A phenylalanine, set among aliphatic side chains on a helix and flanked by loops, marked the chosen site on the bacterial RNA-binding protein Hfq. All structures and binding verdicts here came from predictions of the interface, with no experiment behind them.

Hfq sequence: MSKKINIQDVFLNHLRKKRIPMTVYLVNGVKIEGVIKGFDNFVIIMKDESQKMIYKHAISTIEPSEEILELEMN

Starting minibinder, 89 residues: SKFLRDFVKDFFDLIKDMPPRERLENLADFILQGRGFFKSKDAFKKFLKELAKQADKKEAKFVEKVLKLVDKGFSEDDIKKILDEALNQ

The two are predicted to dock like this:
Amino acid sequence: MSKKINIQDVFLNHLRKKRIPMTVYLVNGVKIEGVIKGFDNFVIIMKDESQKMIYKHAISTIEPSEEILELEMN
Amino acid sequence: SKFLRDFVKDFFDLIKDMPPRERLENLADFILQGRGFFKSKDAFKKFLKELAKQADKKEAKFVEKVLKLVDKGFSEDDIKKILDEALNQ
């Protein structure tokens, strides 16, 4: 069974593997900082002091702390 | 950039064991996804340049042809034509 390579998955998995700190901006204006611990098609798990589950549809922007790339999450 | 370099390396690691035809097909698809993934033309160009830098010779030529089209824009059909030419070489 061949798996189609998804650029968003490559990006998120890279952040997870390297434990790159990132900032997630929600559509309601809330800002969440931390490291991604896991994800699936619908949610991202982030951790700073505590773990948070964030629905992908609530995210407007993800900003890695090491380098700023303007990326769009739909 | 360091982030972009490592990000692109992760992609190539995913296709490293694929036959050359499949590698090029996945590269074309990844580029098409990148068009909507990066919000600026400059960021997308940097992405393409990094892809060309890490790609093999045939793949790099493919990416460079796409890079020439970024400023005027390109369609999925444009990429398919360039891909077909590369696969028939």

At the start, the binder's first helix laid F3 and F7 against that phenylalanine, Hfq F11. Its second helix met Hfq K4, I5 and I7, and binder residues 37 to 39 ran alongside the target's C-terminal loop.

Round 1 tried I15M in the first helix, where the isoleucine only grazed Hfq I5. The predicted effect was neutral, and the swap was dropped. Methionine rested against Hfq I5, and binder N26 gained packing and a backbone hydrogen bond there, but these contacts brought no evident benefit.

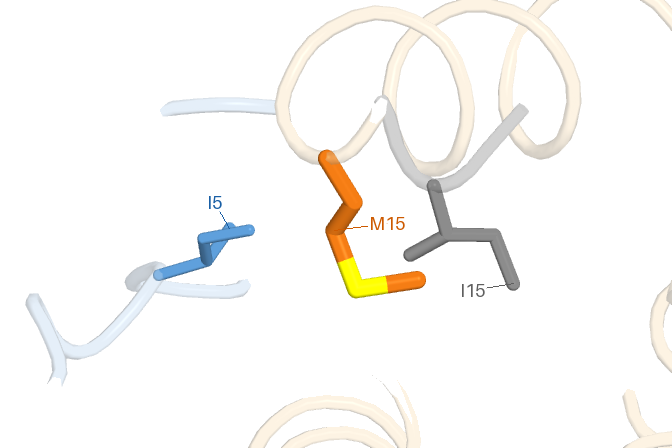
I15M beside Hfq I5, with the old side chain in gray, the new one in orange and the target in blue. Throughout, dashed lines are the polar contacts of just the one model drawn; a bond that most other predictions lack is treated as absent in the text.

Round 2 combined F3N, D6S and F37L. F3 had nestled among Hfq F11, H14, L15, I20, P64, E67 and L69, D6 had brushed Hfq H14, and F37 had covered Hfq I7, Q8, F11 and L71 while pairing backbones with E72. The variant was less likely to bind, by the model. Asparagine bonded to the Hfq E67 backbone and touched I68, while leucine kept only Hfq I7. Lost aromatic packing was a plausible cause, though no swap was isolated.

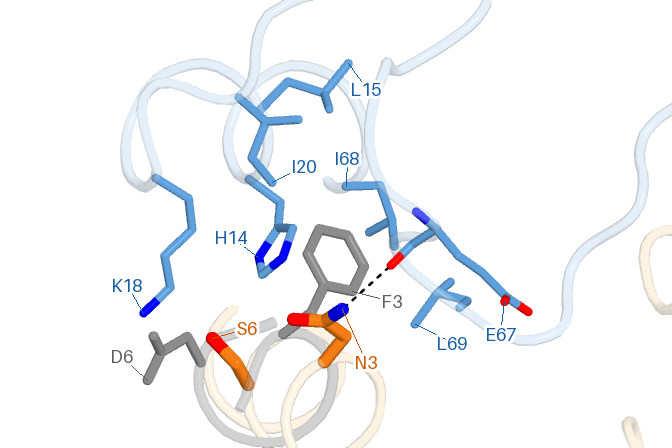
F3N and D6S near Hfq H14, L15, K18, I20 and E67 to L69.

Round 3 made F7L, replacing a ring that lay on Hfq I7, V10 and F11. A weaker binder was expected. Leucine no longer reached Hfq I7, and binder D10 lost its hydrogen bond to Hfq H14, suggesting that the smaller side chain underfilled this patch.

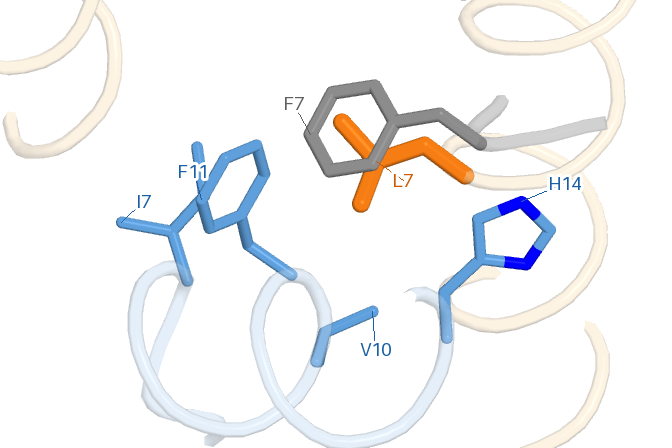
F7L with Hfq I7, V10, F11 and H14.

Round 4 tested K2R at the start of the first helix, in faint contact with Hfq E67. Predicted binding hardly moved, so lysine stayed. Arginine found no lasting partner.

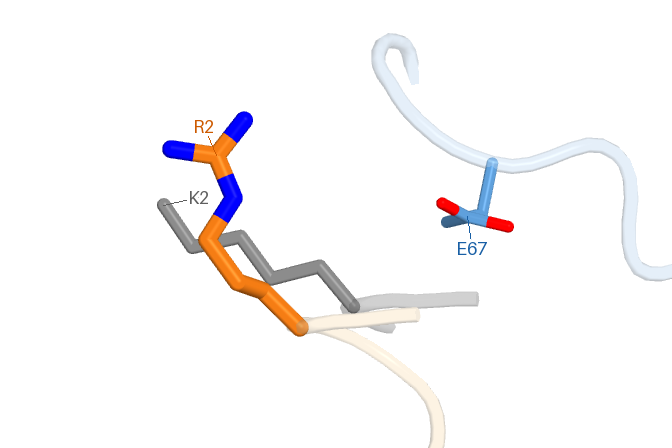
K2R near Hfq E67.

Round 5 introduced Q33R in the second helix, where glutamine hydrogen-bonded to the backbone of Hfq I5 and I7 and leaned on I7. The swap was predicted to destabilize the complex. The variant could not be placed reliably, so its contacts were unknown. Arginine probably could not replace an amide that both donates and accepts hydrogen bonds.

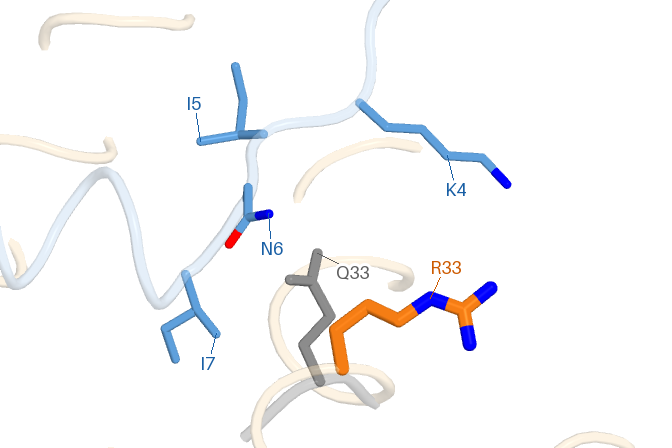
Q33R beside Hfq K4, I5, N6 and I7.

Round 6 tried G36N late in the second helix, where glycine skimmed Hfq E72. The model found binding about as likely as before, and the swap was set aside. Asparagine held no steady contact with the target.

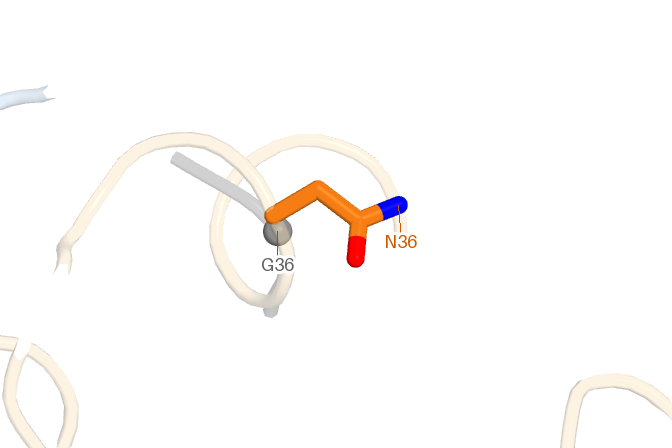
G36N, with no Hfq residue close enough to draw.

Round 7 grouped F7L, F37L and F38I. F7 and F37 had both lain against Hfq I7 and F11, and the loop residue F38 against Hfq L71. The predicted effect was neutral, leaving the starting sequence as the working design. L7 again missed Hfq I7, but L37 kept most of its predecessor's contacts and I38 reached Hfq F11 and L69. Since F7L alone had been unfavorable, the other swaps may have compensated.

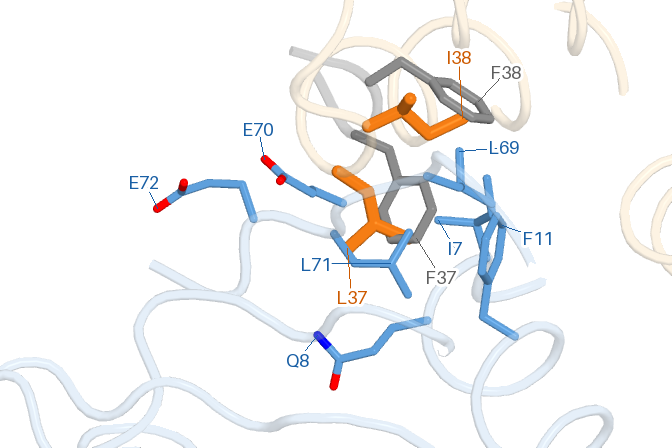
F37L and F38I among Hfq I7, Q8, F11 and L69 to E72.

Round 8 made N26Q, D29S and A43T. In the second helix, N26 had scarcely reached Hfq I5 and D29 had formed a salt bridge with Hfq K4; A43, in the third, had no stable contact. This variant was expected to be a stronger binder and became the working design. Q26 lay against Hfq I5 and hydrogen-bonded to the backbone of K3 and I5. S29 still touched Hfq K4, without the bridge, and T43 stayed clear. Glutamine's extra reach offered a likely explanation, although the credit belonged to the group.

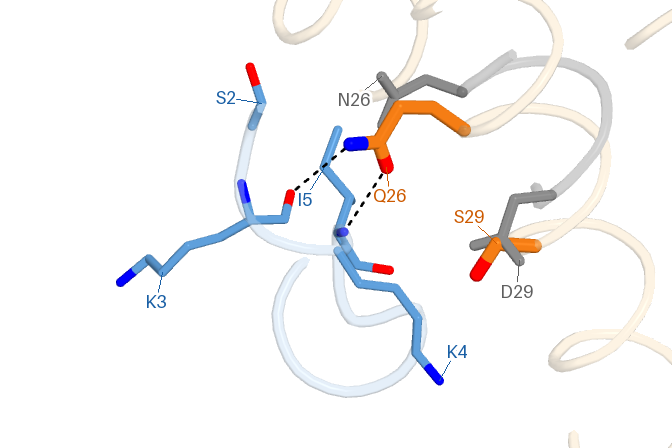
N26Q and D29S along Hfq S2, K3, K4 and I5.

Round 9 brought together F11W, M18R and E22Y. Binder F11 had pressed on Hfq I5, M18 had grazed it, and E22 had hydrogen-bonded to Hfq S2. Expected binding was about the same, and none was kept. Tryptophan shifted to Hfq V10, arginine had no steady partner, and tyrosine lay on Hfq S2. Binder F7 and K39 gained contacts while F30 lost Hfq I5, so the changes perhaps cancelled.

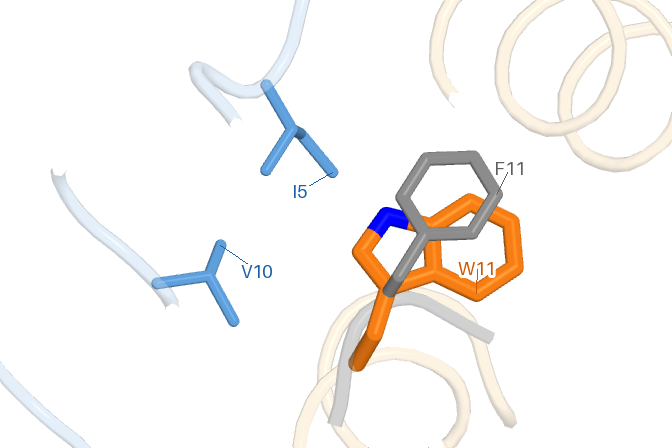
F11W with Hfq I5 and V10.

Round 10 tried D6G, removing a first-helix side chain that now rested on Hfq H14. The predicted effect was positive, and the swap was carried forward. Glycine hardly met the histidine, but binder F7 now did, and F30 gained Hfq V10. Removing the aspartate may have let these rings settle closer.

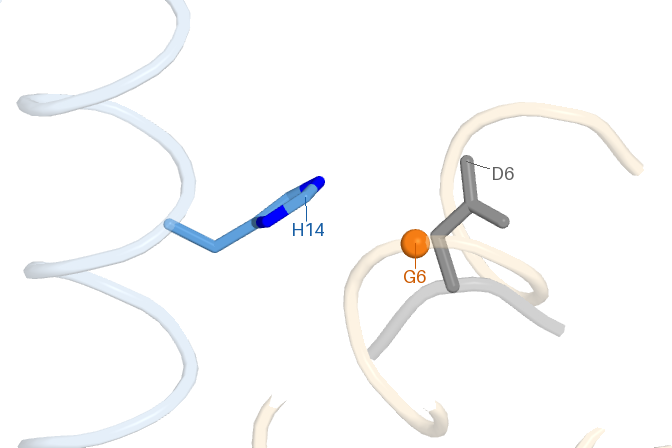
D6G next to Hfq H14.

Round 11 combined F11L, F38W and F47L. Binder F11 had sat on Hfq I5, while F47 and, faintly, F38 had met Hfq I7. By the model, the variant was far less likely to bind. L11 moved to Hfq I7 and V10, W38 found Hfq F11, and L47 lost touch. Binder F7 slipped off Hfq I7, Q26 lost its bond to Hfq I5, and S29 left Hfq K4. Despite a new salt bridge from binder K39 to Hfq E63, reshaping this cluster apparently loosened the hold on the target's N-terminal segment.

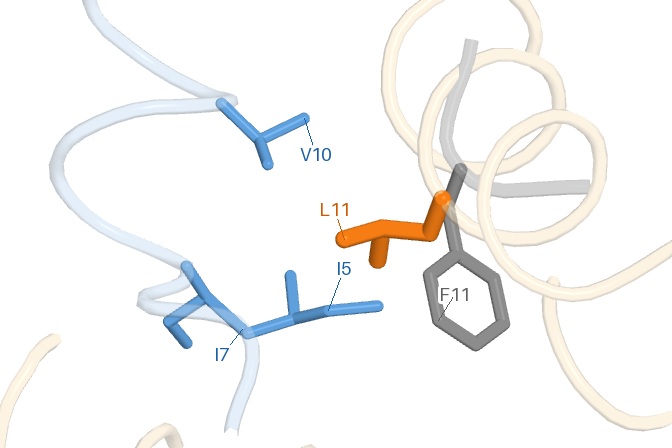
F11L with Hfq I5, I7 and V10.

Round 12 tested F44Y at a third-helix position with no steady target contact. It was predicted neither to stabilize nor to destabilize the complex, and was not retained. Tyrosine likewise stayed off the interface.

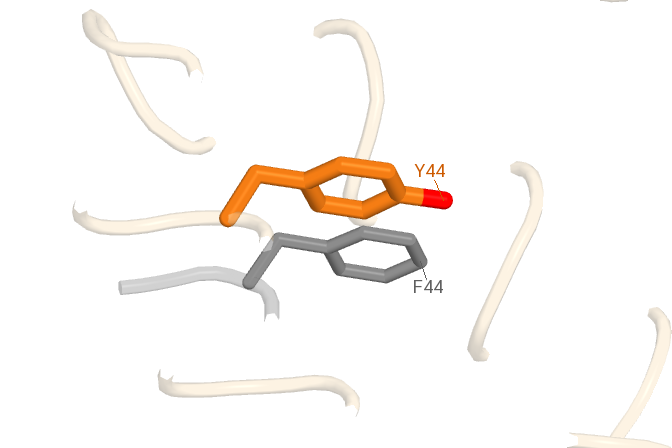
F44Y, with no target residue near enough to show.

Round 13 returned to K2R, with the lysine now brushing Hfq E66. The predicted effect was again negligible, and the working design stood. Arginine made the same glancing contact.

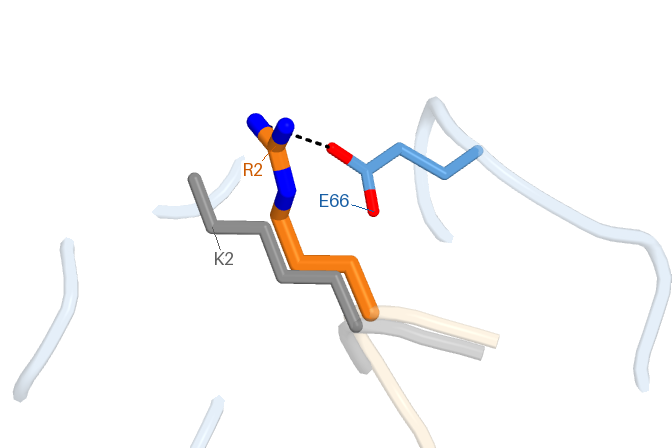
K2R near Hfq E66.

Round 14 made F3K, G34R and G36Y. F3 had filled the hollow around Hfq F11, L15 and I20, G34 had just reached Hfq I7, and G36 had no lasting contact. A much weaker binder was expected. No trustworthy bound arrangement emerged. A charge in that greasy hollow, or bulk in place of either glycine, could have been responsible.

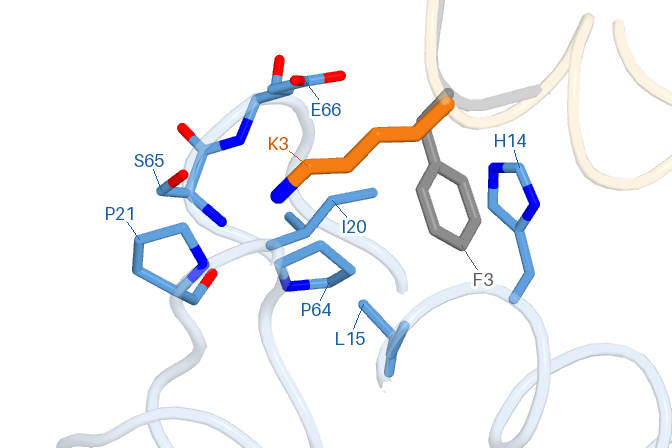
F3K laid onto the earlier design's pose, near Hfq H14, L15, I20 and P64.

Round 15 tried F37H at the end of the second helix, where the ring then contacted Hfq I7, Q8 and F11. The swap was predicted to stabilize the complex and joined the working design. Histidine kept Hfq I7 and Q8, traded F11 for L71, and hydrogen-bonded to the E72 backbone through both its main chain and its side chain. Binder F3, L4 and F38 also gained packing. A ring able to hydrogen-bond seemed to suit this edge of the site.

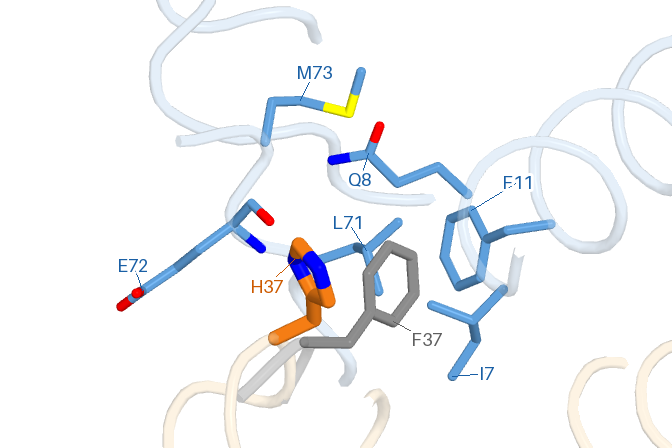
F37H among Hfq I7, Q8, F11, L71, E72 and M73.

Round 16 tested F3R, replacing the ring held between the Hfq helix and the target's I20, P64 and L69. The predicted effect was strongly negative. Arginine kept Hfq I20, touched I68 and formed a salt bridge with E66, but abandoned the rest of the hollow. Binder S1 and H37 also lost their hydrogen bonds. The ion pair seemingly could not repay the lost hydrophobic burial.

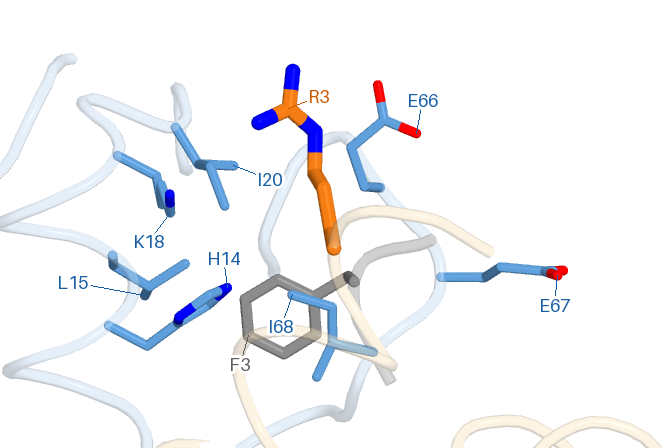
F3R with Hfq H14, L15, I20 and E66 to I68.

Round 17 made L14M in the first helix, where leucine leaned on Hfq I5. Binding became less likely, by the model. Methionine kept that contact, while binder L4 lost Hfq L69; the local contacts did not explain the decline.

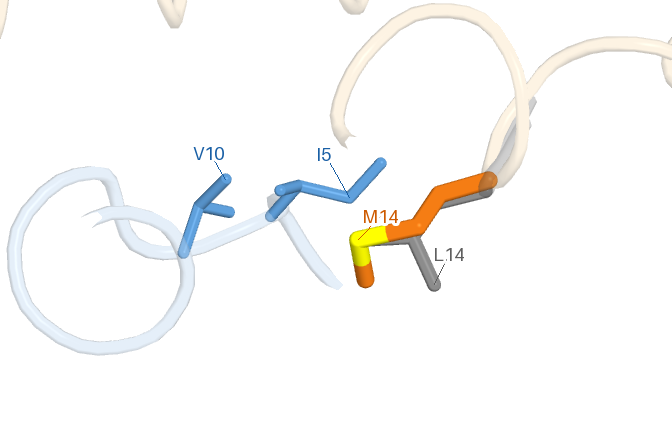
L14M beside Hfq I5 and V10.

Round 18 joined F7M to the reversions Q26N and H37F. F7 had spanned Hfq I7, V10, F11 and H14, Q26 had bonded to Hfq K3 and I5, and H37 to Hfq E72. The set was predicted to destabilize the complex. Methionine missed Hfq H14, asparagine bonded to Hfq I5 but not K3, and phenylalanine lost the bonds to Hfq E72. This fitted the earlier rounds, though the blame could not be divided.

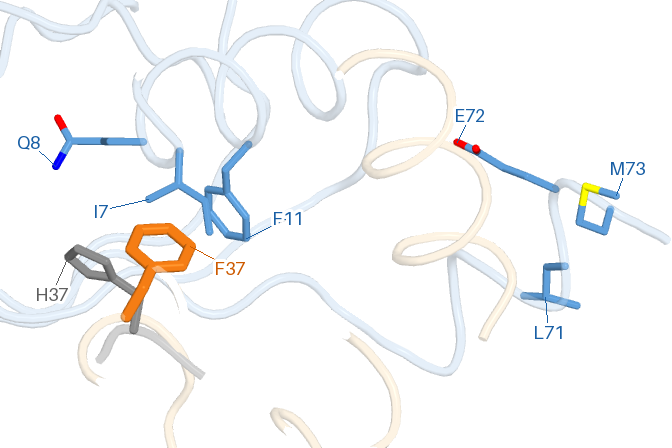
H37F among Hfq I7, Q8, F11, L71, E72 and M73.

Round 19 combined D10H, I15V and F30Y. D10 had hydrogen-bonded to Hfq H14 and paired with K17, I15 had skimmed Hfq I5, and F30 had covered Hfq I5, I7 and V10. The result was expected to be a weaker binder. Valine and tyrosine preserved their contacts, but histidine moved to Hfq V10 and N13, and binder F3 lost Hfq L69. Losing the aspartate's polar links was a plausible but unisolated cause.

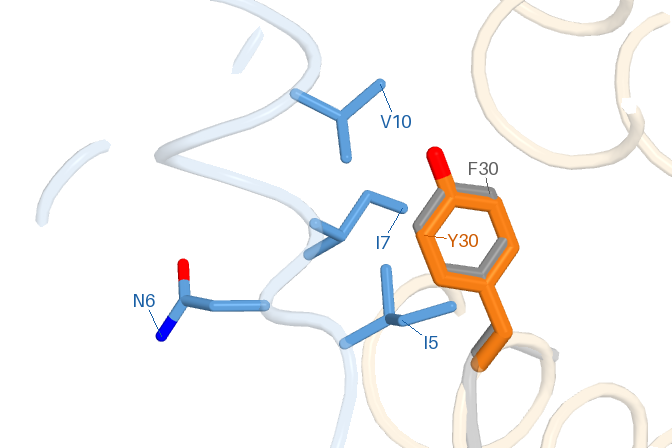
F30Y with Hfq I5, N6, I7 and V10.

The best design was therefore that of round 15, carrying D6G, N26Q, D29S, F37H and A43T. It had a confidently predicted interface and was, by the model, far more likely to bind than the start.

Final sequence: SKFLRGFVKDFFDLIKDMPPRERLEQLASFILQGRGHFKSKDTFKKFLKELAKQADKKEAKFVEKVLKLVDKGFSEDDIKKILDEALNQ

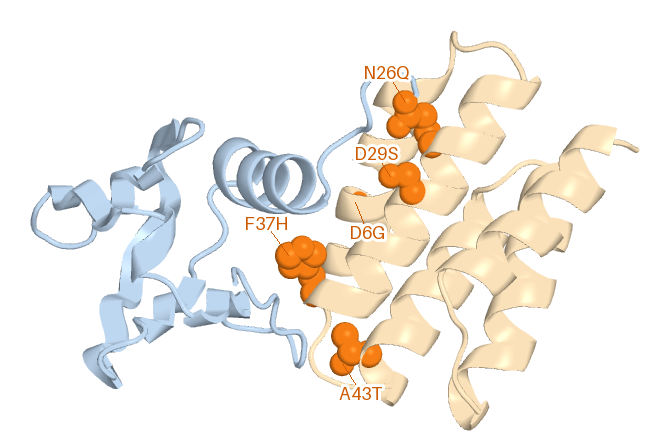
The final complex, with Hfq pale blue, the binder pale orange and side chains that differ from the start as orange spheres.

Overall, the predictions favored hydrophobic rings against the Hfq helix: binder F3 in the hollow lined by Hfq F11, L15, I20 and P64, and binder F7 across Hfq I7, V10 and F11. Binder F11, L14, F30 and F47 completed the nonpolar cover over Hfq I5 and I7. Around this core, they favored side chains that hydrogen-bond to the target's backbone, namely glutamine at binder positions 26 and 33 and histidine at 37, along with aspartate at 10 facing Hfq H14 and K17, and glycine at 6. They argued against charged or polar residues at binder position 3, arginine at 33, methionine at 14, and shrinking the core rings without compensation nearby. The single swaps at binder positions 2, 15, 36 and 44 made little predicted difference.